The starting design is a nanobody set against a DUF4926 domain-containing protein from Verrucomicrobiota, with CDR2 and CDR3 making most of the contact. All structures and outcomes here are computed predictions, plausible but unmeasured.

Target: MIEDLACVRLKRSIAPYPIPVGTTGAVVMVYDADPPGYEVEFFDNEGQTIQDPQTRQFTFTLMEEDLEVIP

Starting nanobody: QVQLQESGGGLVQAGGSLRLSCTASGRTSSILIMGWFRQAPGKDREFVAAILLRSGATDNAGSVKGRFTISRDNAKNTVYLQMNSLKPEDTAVYYCAAFEGPNYNTVEDADYWGQGTQVTVSS

This is the structural model for those sequences.
């Protein structure tokens, strides 16, 4: 289980999300589910929030297996 | 179980400024995004601006980009809409909205609504 506000890295490409593998982000919400879901904000190389260009969403819903926790 | 209360509306001349406030109360820990919509007479309610509460990242409708700024004060559970360079076309009832999920750009996305505050821009 990943903690709220944890720093993470995307481990696998998730269609249709426009986030490259290896992109770093932060968990901004943990959903109360079994298994838990995670809302993640990702940052580009300039540190800016990556938004989906079509949906405009700031965050992406992911599972624990999609994420690597960064110390 | 979330209540939203808007304030700050009123009458202003074209070119003027107003700042709207929206305070959330109740079970606010589930709110991911807050935003503003508006409804002009005879038109559908339309997206104006949104803010991701945790990081402060924002999005604005194209028609208000560069003129309106959404911001937040998480300690007060409040978001603000600073409206500059107002035009008569900005005349509308402005509604605060709150979102428990990541989608925020349609009326159907909102989980909670305020009662609305009237903004009138005279020429």
């Amino acid at each position: 289980m990943i903690e709220d506000l944890a720093c993470v890295r995307l481990k696998r490409s998730i269609a249709p999300y426009p986030i490259p593998v290896g992109t770093t982000g932060a968990v901004v919400m943990v959903y109360d589910a079994d298994p838990p879901g995670y809302e993640v904000e990702f940052f580009d190389n300039e540190g800016q929030t990556i938004q989906d260009p079509q949906t405009r969403q700031f965050t992406f819903t992911l599972m624990e297996e999609d994420l690597e926790v960064i110390p | 179980q979330v209540q939203l209360q808007e304030s700050g509306g009123g009458l202003v001349q074209a070119g003027g400024s107003l700042r709207l406030s929206c305070t959330a109360s109740g079970r606010t820990s589930s709110i991911l995004i807050m935003g503003w919509f508006r409804q002009a007479p005879g038109k559908d309610r339309e997206f104006v601006a949104a803010i991701l509460l945790r990081s402060g990242a924002t999005d604005n409708a194209g028609s208000v980009k560069g003129r309106f700024t959404i911001s937040r004060d998480n300690a007060k559970n409040t978001v603000y809409l600073q409206m500059n360079s107002l035009k008569p076309e900005d005349t509308a009832v402005y509604y605060c909205a709150a979102f428990e999920g990541p989608n925020y750009n349609t009326v159907e996305d909102a989980d909670y609504w305020g009662q609305g505050t009237q903004v009138t821009v005279s020429s």

Numbering runs sequentially along each chain, not by an antibody scheme. The binder's L32 and L52 rest on the target's strands, while its L52, A57, D59 and Y104 gather around F58 in a target loop. Salt bridges join binder R54 to target D4, and binder D59 to target R56.

Trial 1 is A57->P, in CDR2. Put simply, it is predicted to make the binder stick much more tightly. Alanine touches target F58, whereas proline also reaches T49. Proline's compact ring restricts the backbone, so it may steady the loop as well as fill space. This design becomes the current lead.

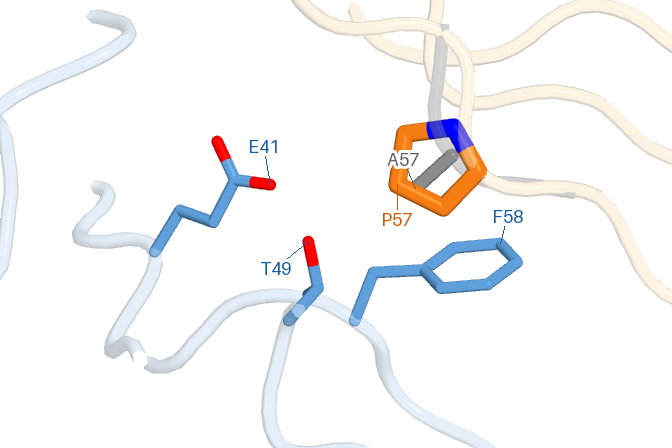
A57->P beside target E41, T49 and F58, with the old side chain gray, the new one orange and target residues blue. Each close-up shows one of several predicted models, with close polar atoms joined by dashes; the text goes by what most predictions agree on, which may be fewer bonds.

With E100->K in CDR3, the modelled association seems to hold. Either residue hydrogen-bonds to target Y31 through its backbone, which probably explains why reversing the side chain's charge matters little. The lead keeps E100.

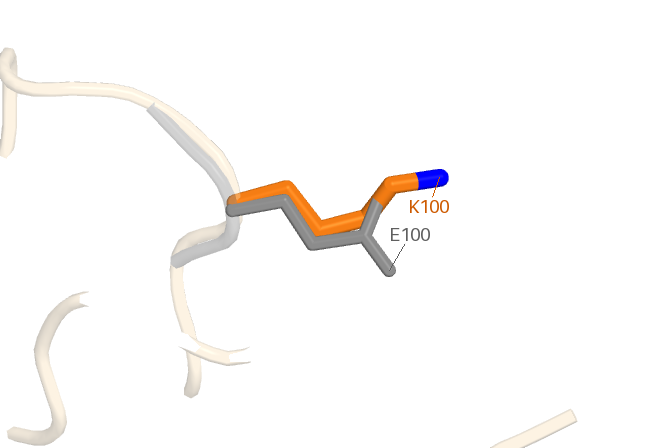
E100->K, with no target residue near enough to draw.

R54->K, in CDR2, is expected to help binding. Lysine does what arginine did: it pairs with target D4, lies against L5 and V28, and hydrogen-bonds to the V28 backbone. The contacts therefore do not explain the gain. K54 is carried forward.

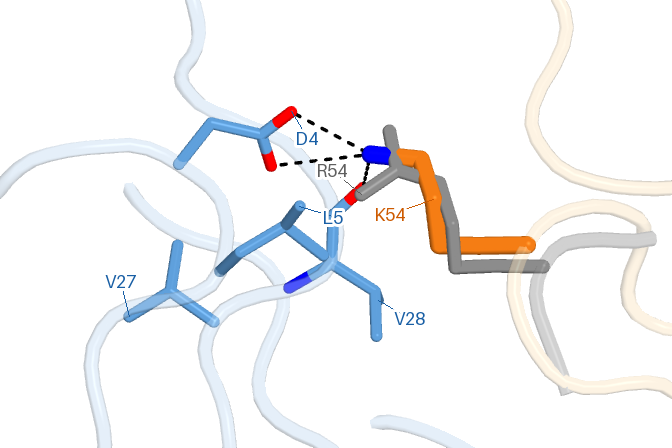
R54->K beside target D4, L5, V27 and V28.

With P102->G in CDR3, computed binding comes out weaker than for the current lead. Proline sits against target E39 and Q57, which glycine only grazes, and binder K54 loses contact with target L5, although binder L32 gains target V28. Lost packing and a more flexible loop may both contribute. P102 stays.

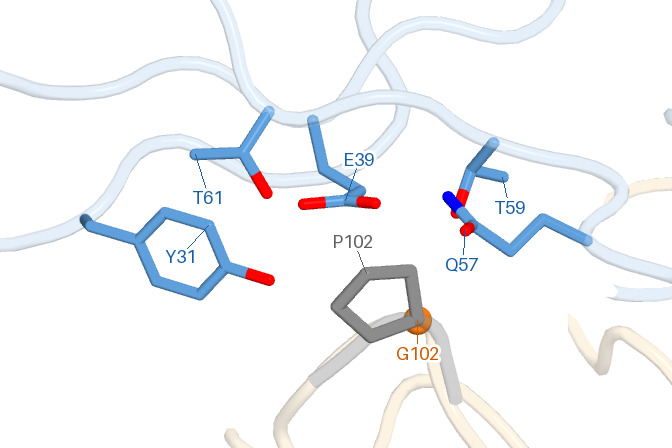
P102->G among target Y31, E39, Q57, T59 and T61.

P102->H should, by prediction, leave the binder sticking about as before. Histidine preserves the packing against target E39 and Q57 and adds hydrogen bonds to both and to T61. Polar groups must shed water to form such bonds, which may cancel the benefit. The lead is unchanged.

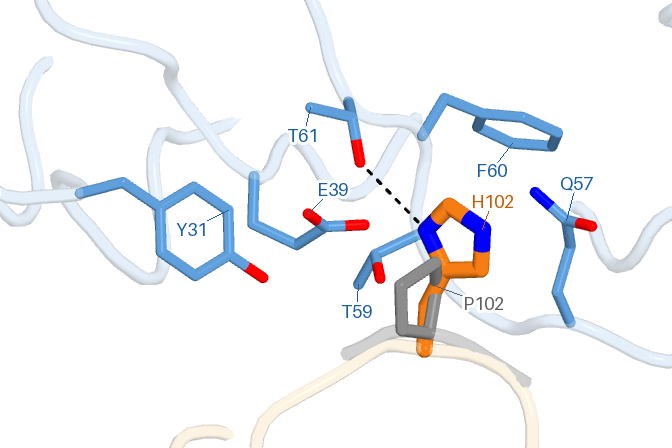
P102->H among target residues including E39, Q57 and T61.

With P102->S, the predicted association seems to deteriorate. Serine touches and hydrogen-bonds to target Q57 but gives up E39. Elsewhere, binder N105 gains contact with target R56, and binder K54 again loses target L5. Taken with glycine, this suggests that a small residue leaves the site underfilled, and proline is kept.

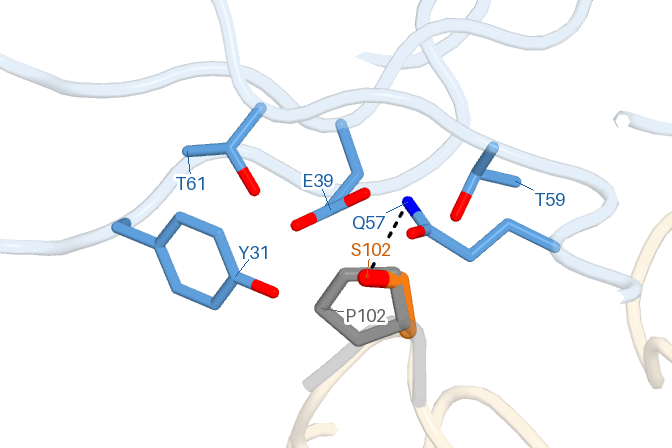
P102->S among target Y31, E39, Q57, T59 and T61.

Back in CDR2, P57->S is computed to hinder binding. Serine still meets target F58, but exchanges packing against T49 for hydrogen bonds to T49 and E41. These apparently cannot make up for proline's shape and stiffness, so P57 remains.

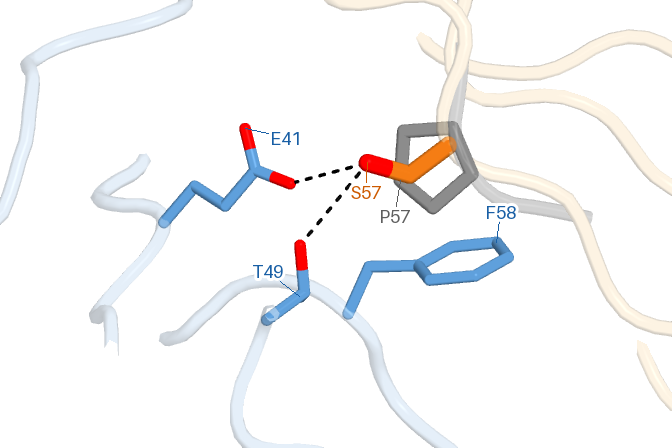
P57->S beside target E41, T49 and F58.

With P57->R, predicted binding comes out far weaker than for the current lead. Arginine touches target T49 and F58, as proline does, and adds a hydrogen bond to T49. Reaching those residues thus seems insufficient, and a long, flexible chain may be costly to fit here. The substitution is dropped.

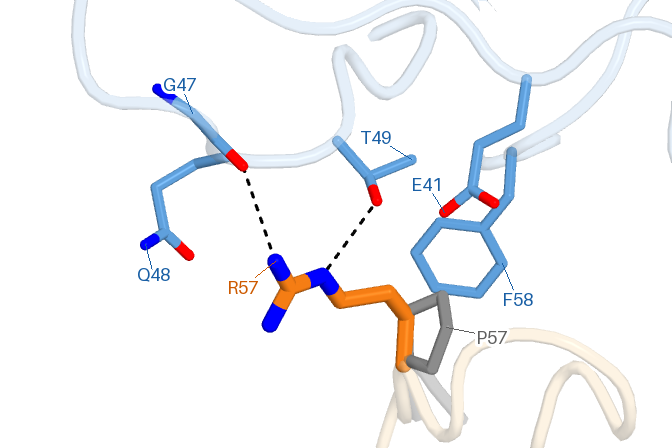
P57->R beside target E41, G47, Q48, T49 and F58.

S55->E, also in CDR2, makes the modelled binder stick much less tightly. Serine's hydrogen bond to target E41 disappears. Glutamate lies against target V28 and E41 instead, bringing two negative charges together where they probably repel. The lead retains S55.

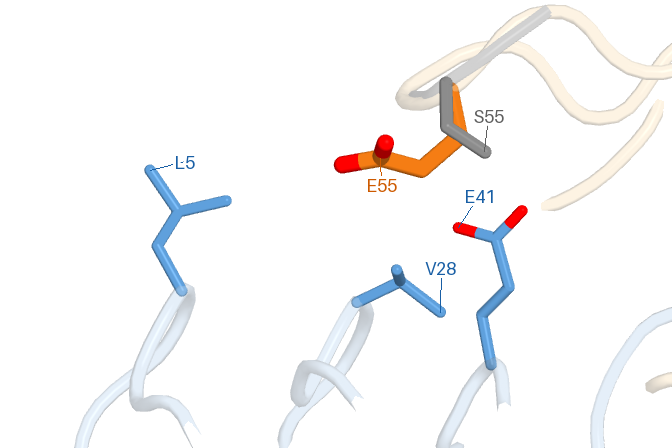
S55->E beside target L5, V28 and E41.

With D59->F in CDR2, the computed association seems to deteriorate sharply. Aspartate forms a salt bridge with target R56 and touches F58. Phenylalanine cannot supply that charge, a likely cause, but the variant cannot be placed reliably, so its contacts are unknown. D59 stays.

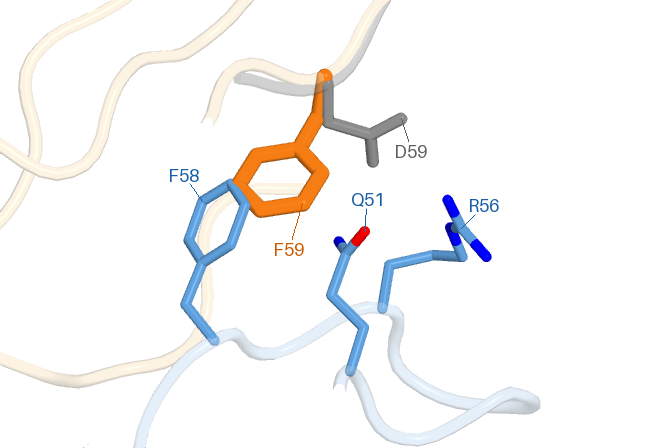
D59->F near target Q51, R56 and F58, with the variant laid onto the earlier design's pose.

For this binder, Y104->R in CDR3 is predicted to hinder binding greatly. Tyrosine lies against target R56 and F58 and hydrogen-bonds to Q51 and the R56 backbone. Arginine trades all of this for contact with target T55. A new hydrogen bond from binder D59 to target Q51 appears to be poor compensation, and Y104 is kept.

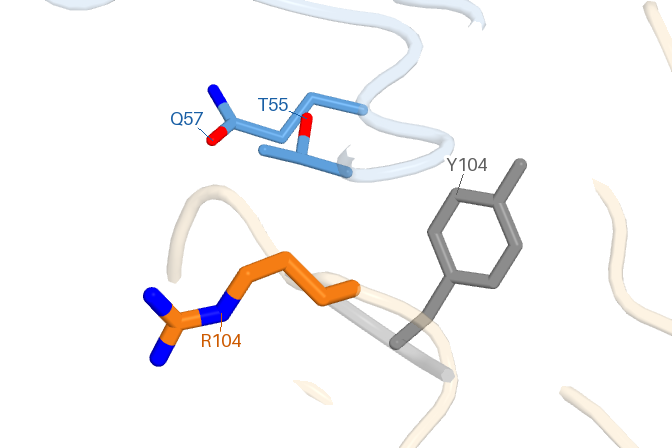
Y104->R near target T55 and Q57, with the old binder laid onto the new pose.

With I31->F in CDR1, modelled binding comes out about equal to the current lead. Both side chains merely brush target M29, so the larger ring probably has little to grip. Binder N105 picks up a hydrogen bond to the target's T55 backbone without evident benefit. I31 remains.

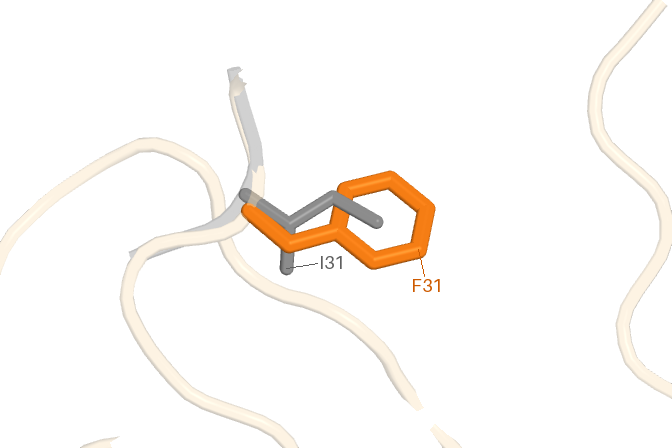
I31->F, with no target residue near enough to draw.

S55->K, in CDR2, is expected to make the binder stick far less tightly. Lysine rests against target V28 and E41 but forms neither a salt bridge nor serine's hydrogen bond. Since both charges fare badly here, small size and the bond to E41 are probably what count. Serine stays.

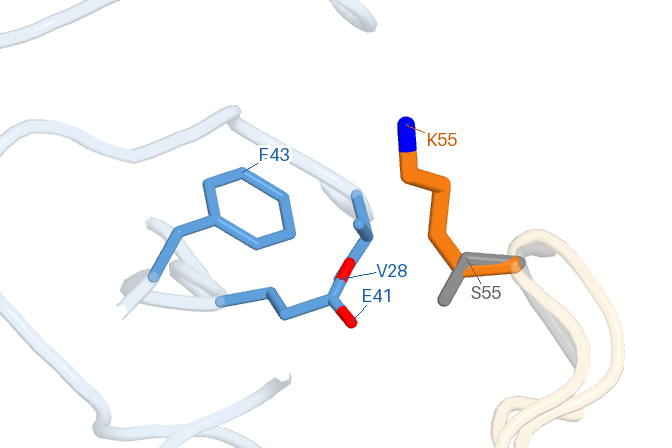
S55->K beside target V28, E41 and F43.

With N105->I in CDR3, the predicted association seems to deteriorate greatly. Asparagine only skims target T55 and R56, while isoleucine presses against R56 and F58 and makes a backbone hydrogen bond with T55. Binder F47 and D59 gain contacts too. However, binder E100 and Y104 lose their hydrogen bonds to target Y31 and Q51, respectively, and binder P102 leaves target E39. The local gain may come from pulling the rest of CDR3 out of place. The lead keeps N105.

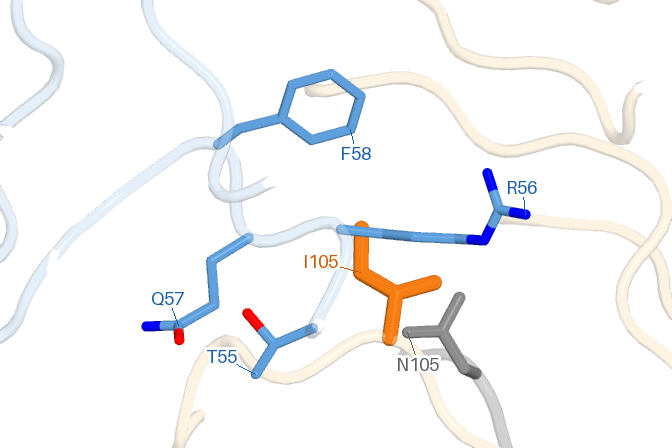
N105->I beside target T55, R56, Q57 and F58.

P102->F, in the same loop, is computed to hinder binding severely. Phenylalanine keeps target E39 but leaves Q57 for V28, M29 and T59. Binder L32 loses target M29 and E39, and target E41 now meets binder P57 rather than L52. The bulky ring seems to displace its own neighbors, and it is not adopted.

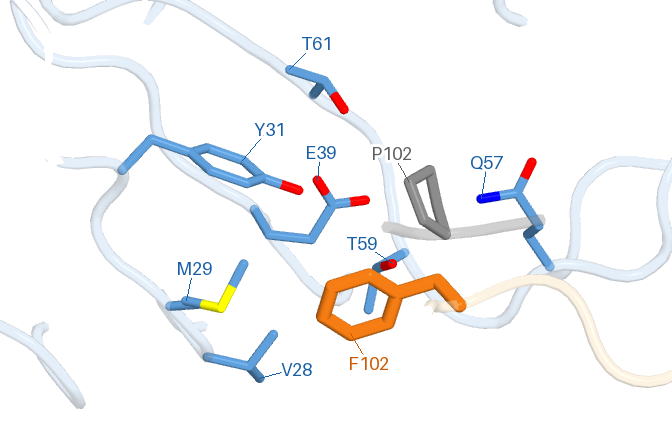
P102->F among target residues including V28, M29, E39, Q57 and T59.

With I33->Q in CDR1 and N103->H in CDR3 together, predicted binding comes out stronger than for the current lead. Glutamine only grazes target F58, where isoleucine was packed. Histidine, like asparagine, lightly touches target Q57, and it also brushes T55. Binder N105 regains its hydrogen bond to the target's T55 backbone. These modest changes do not clearly explain the gain, and the trial cannot assign it to either substitution. Both are carried forward.

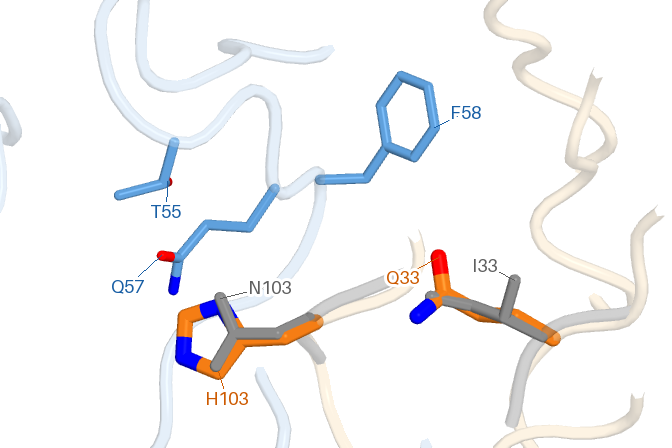
I33->Q and N103->H near target T55, Q57 and F58.

The best design overall combines I33->Q, R54->K, A57->P and N103->H. Its interface is modelled with confidence, and it is predicted to bind far better than the start.

Final nanobody: QVQLQESGGGLVQAGGSLRLSCTASGRTSSILQMGWFRQAPGKDREFVAAILLKSGPTDNAGSVKGRFTISRDNAKNTVYLQMNSLKPEDTAVYYCAAFEGPHYNTVEDADYWGQGTQVTVSS

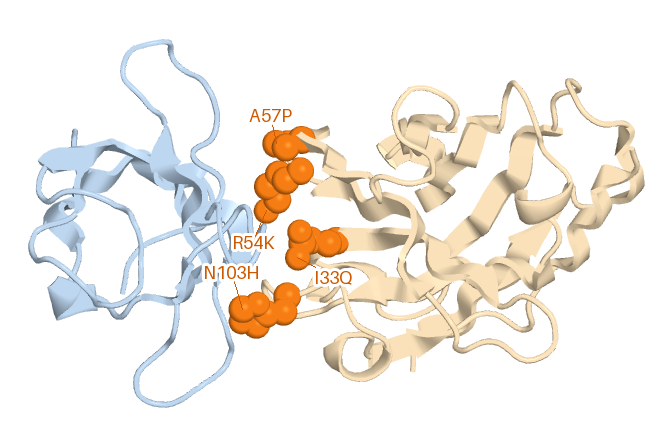
The final complex, with the target pale blue, the binder pale orange and side chains that differ from the start as orange spheres.

For this target, the predictions favor a binder that surrounds target F58 and meets the nearby charges with suitable partners. In CDR2, that means a hydrophobic L52, lysine at 54 for target D4, a small hydroxyl at 55 for target E41, proline at 57 and an acidic residue at 59 for target R56. In CDR3, they favor tyrosine at 104 for both packing and hydrogen bonding, proline or histidine at 102, and asparagine over isoleucine at 105. Binder L32 covers target M29 and E39, and binder Q33 and H103 are favored as a pair. Positions 31 and 100 each tolerate the one substitution tried.

The predictions argue against long charged side chains at binder positions 55, 57 and 104, phenylalanine at 59, and very small residues or phenylalanine at 102. They also discourage adding contacts at one position when the price is the established contacts of its neighbors.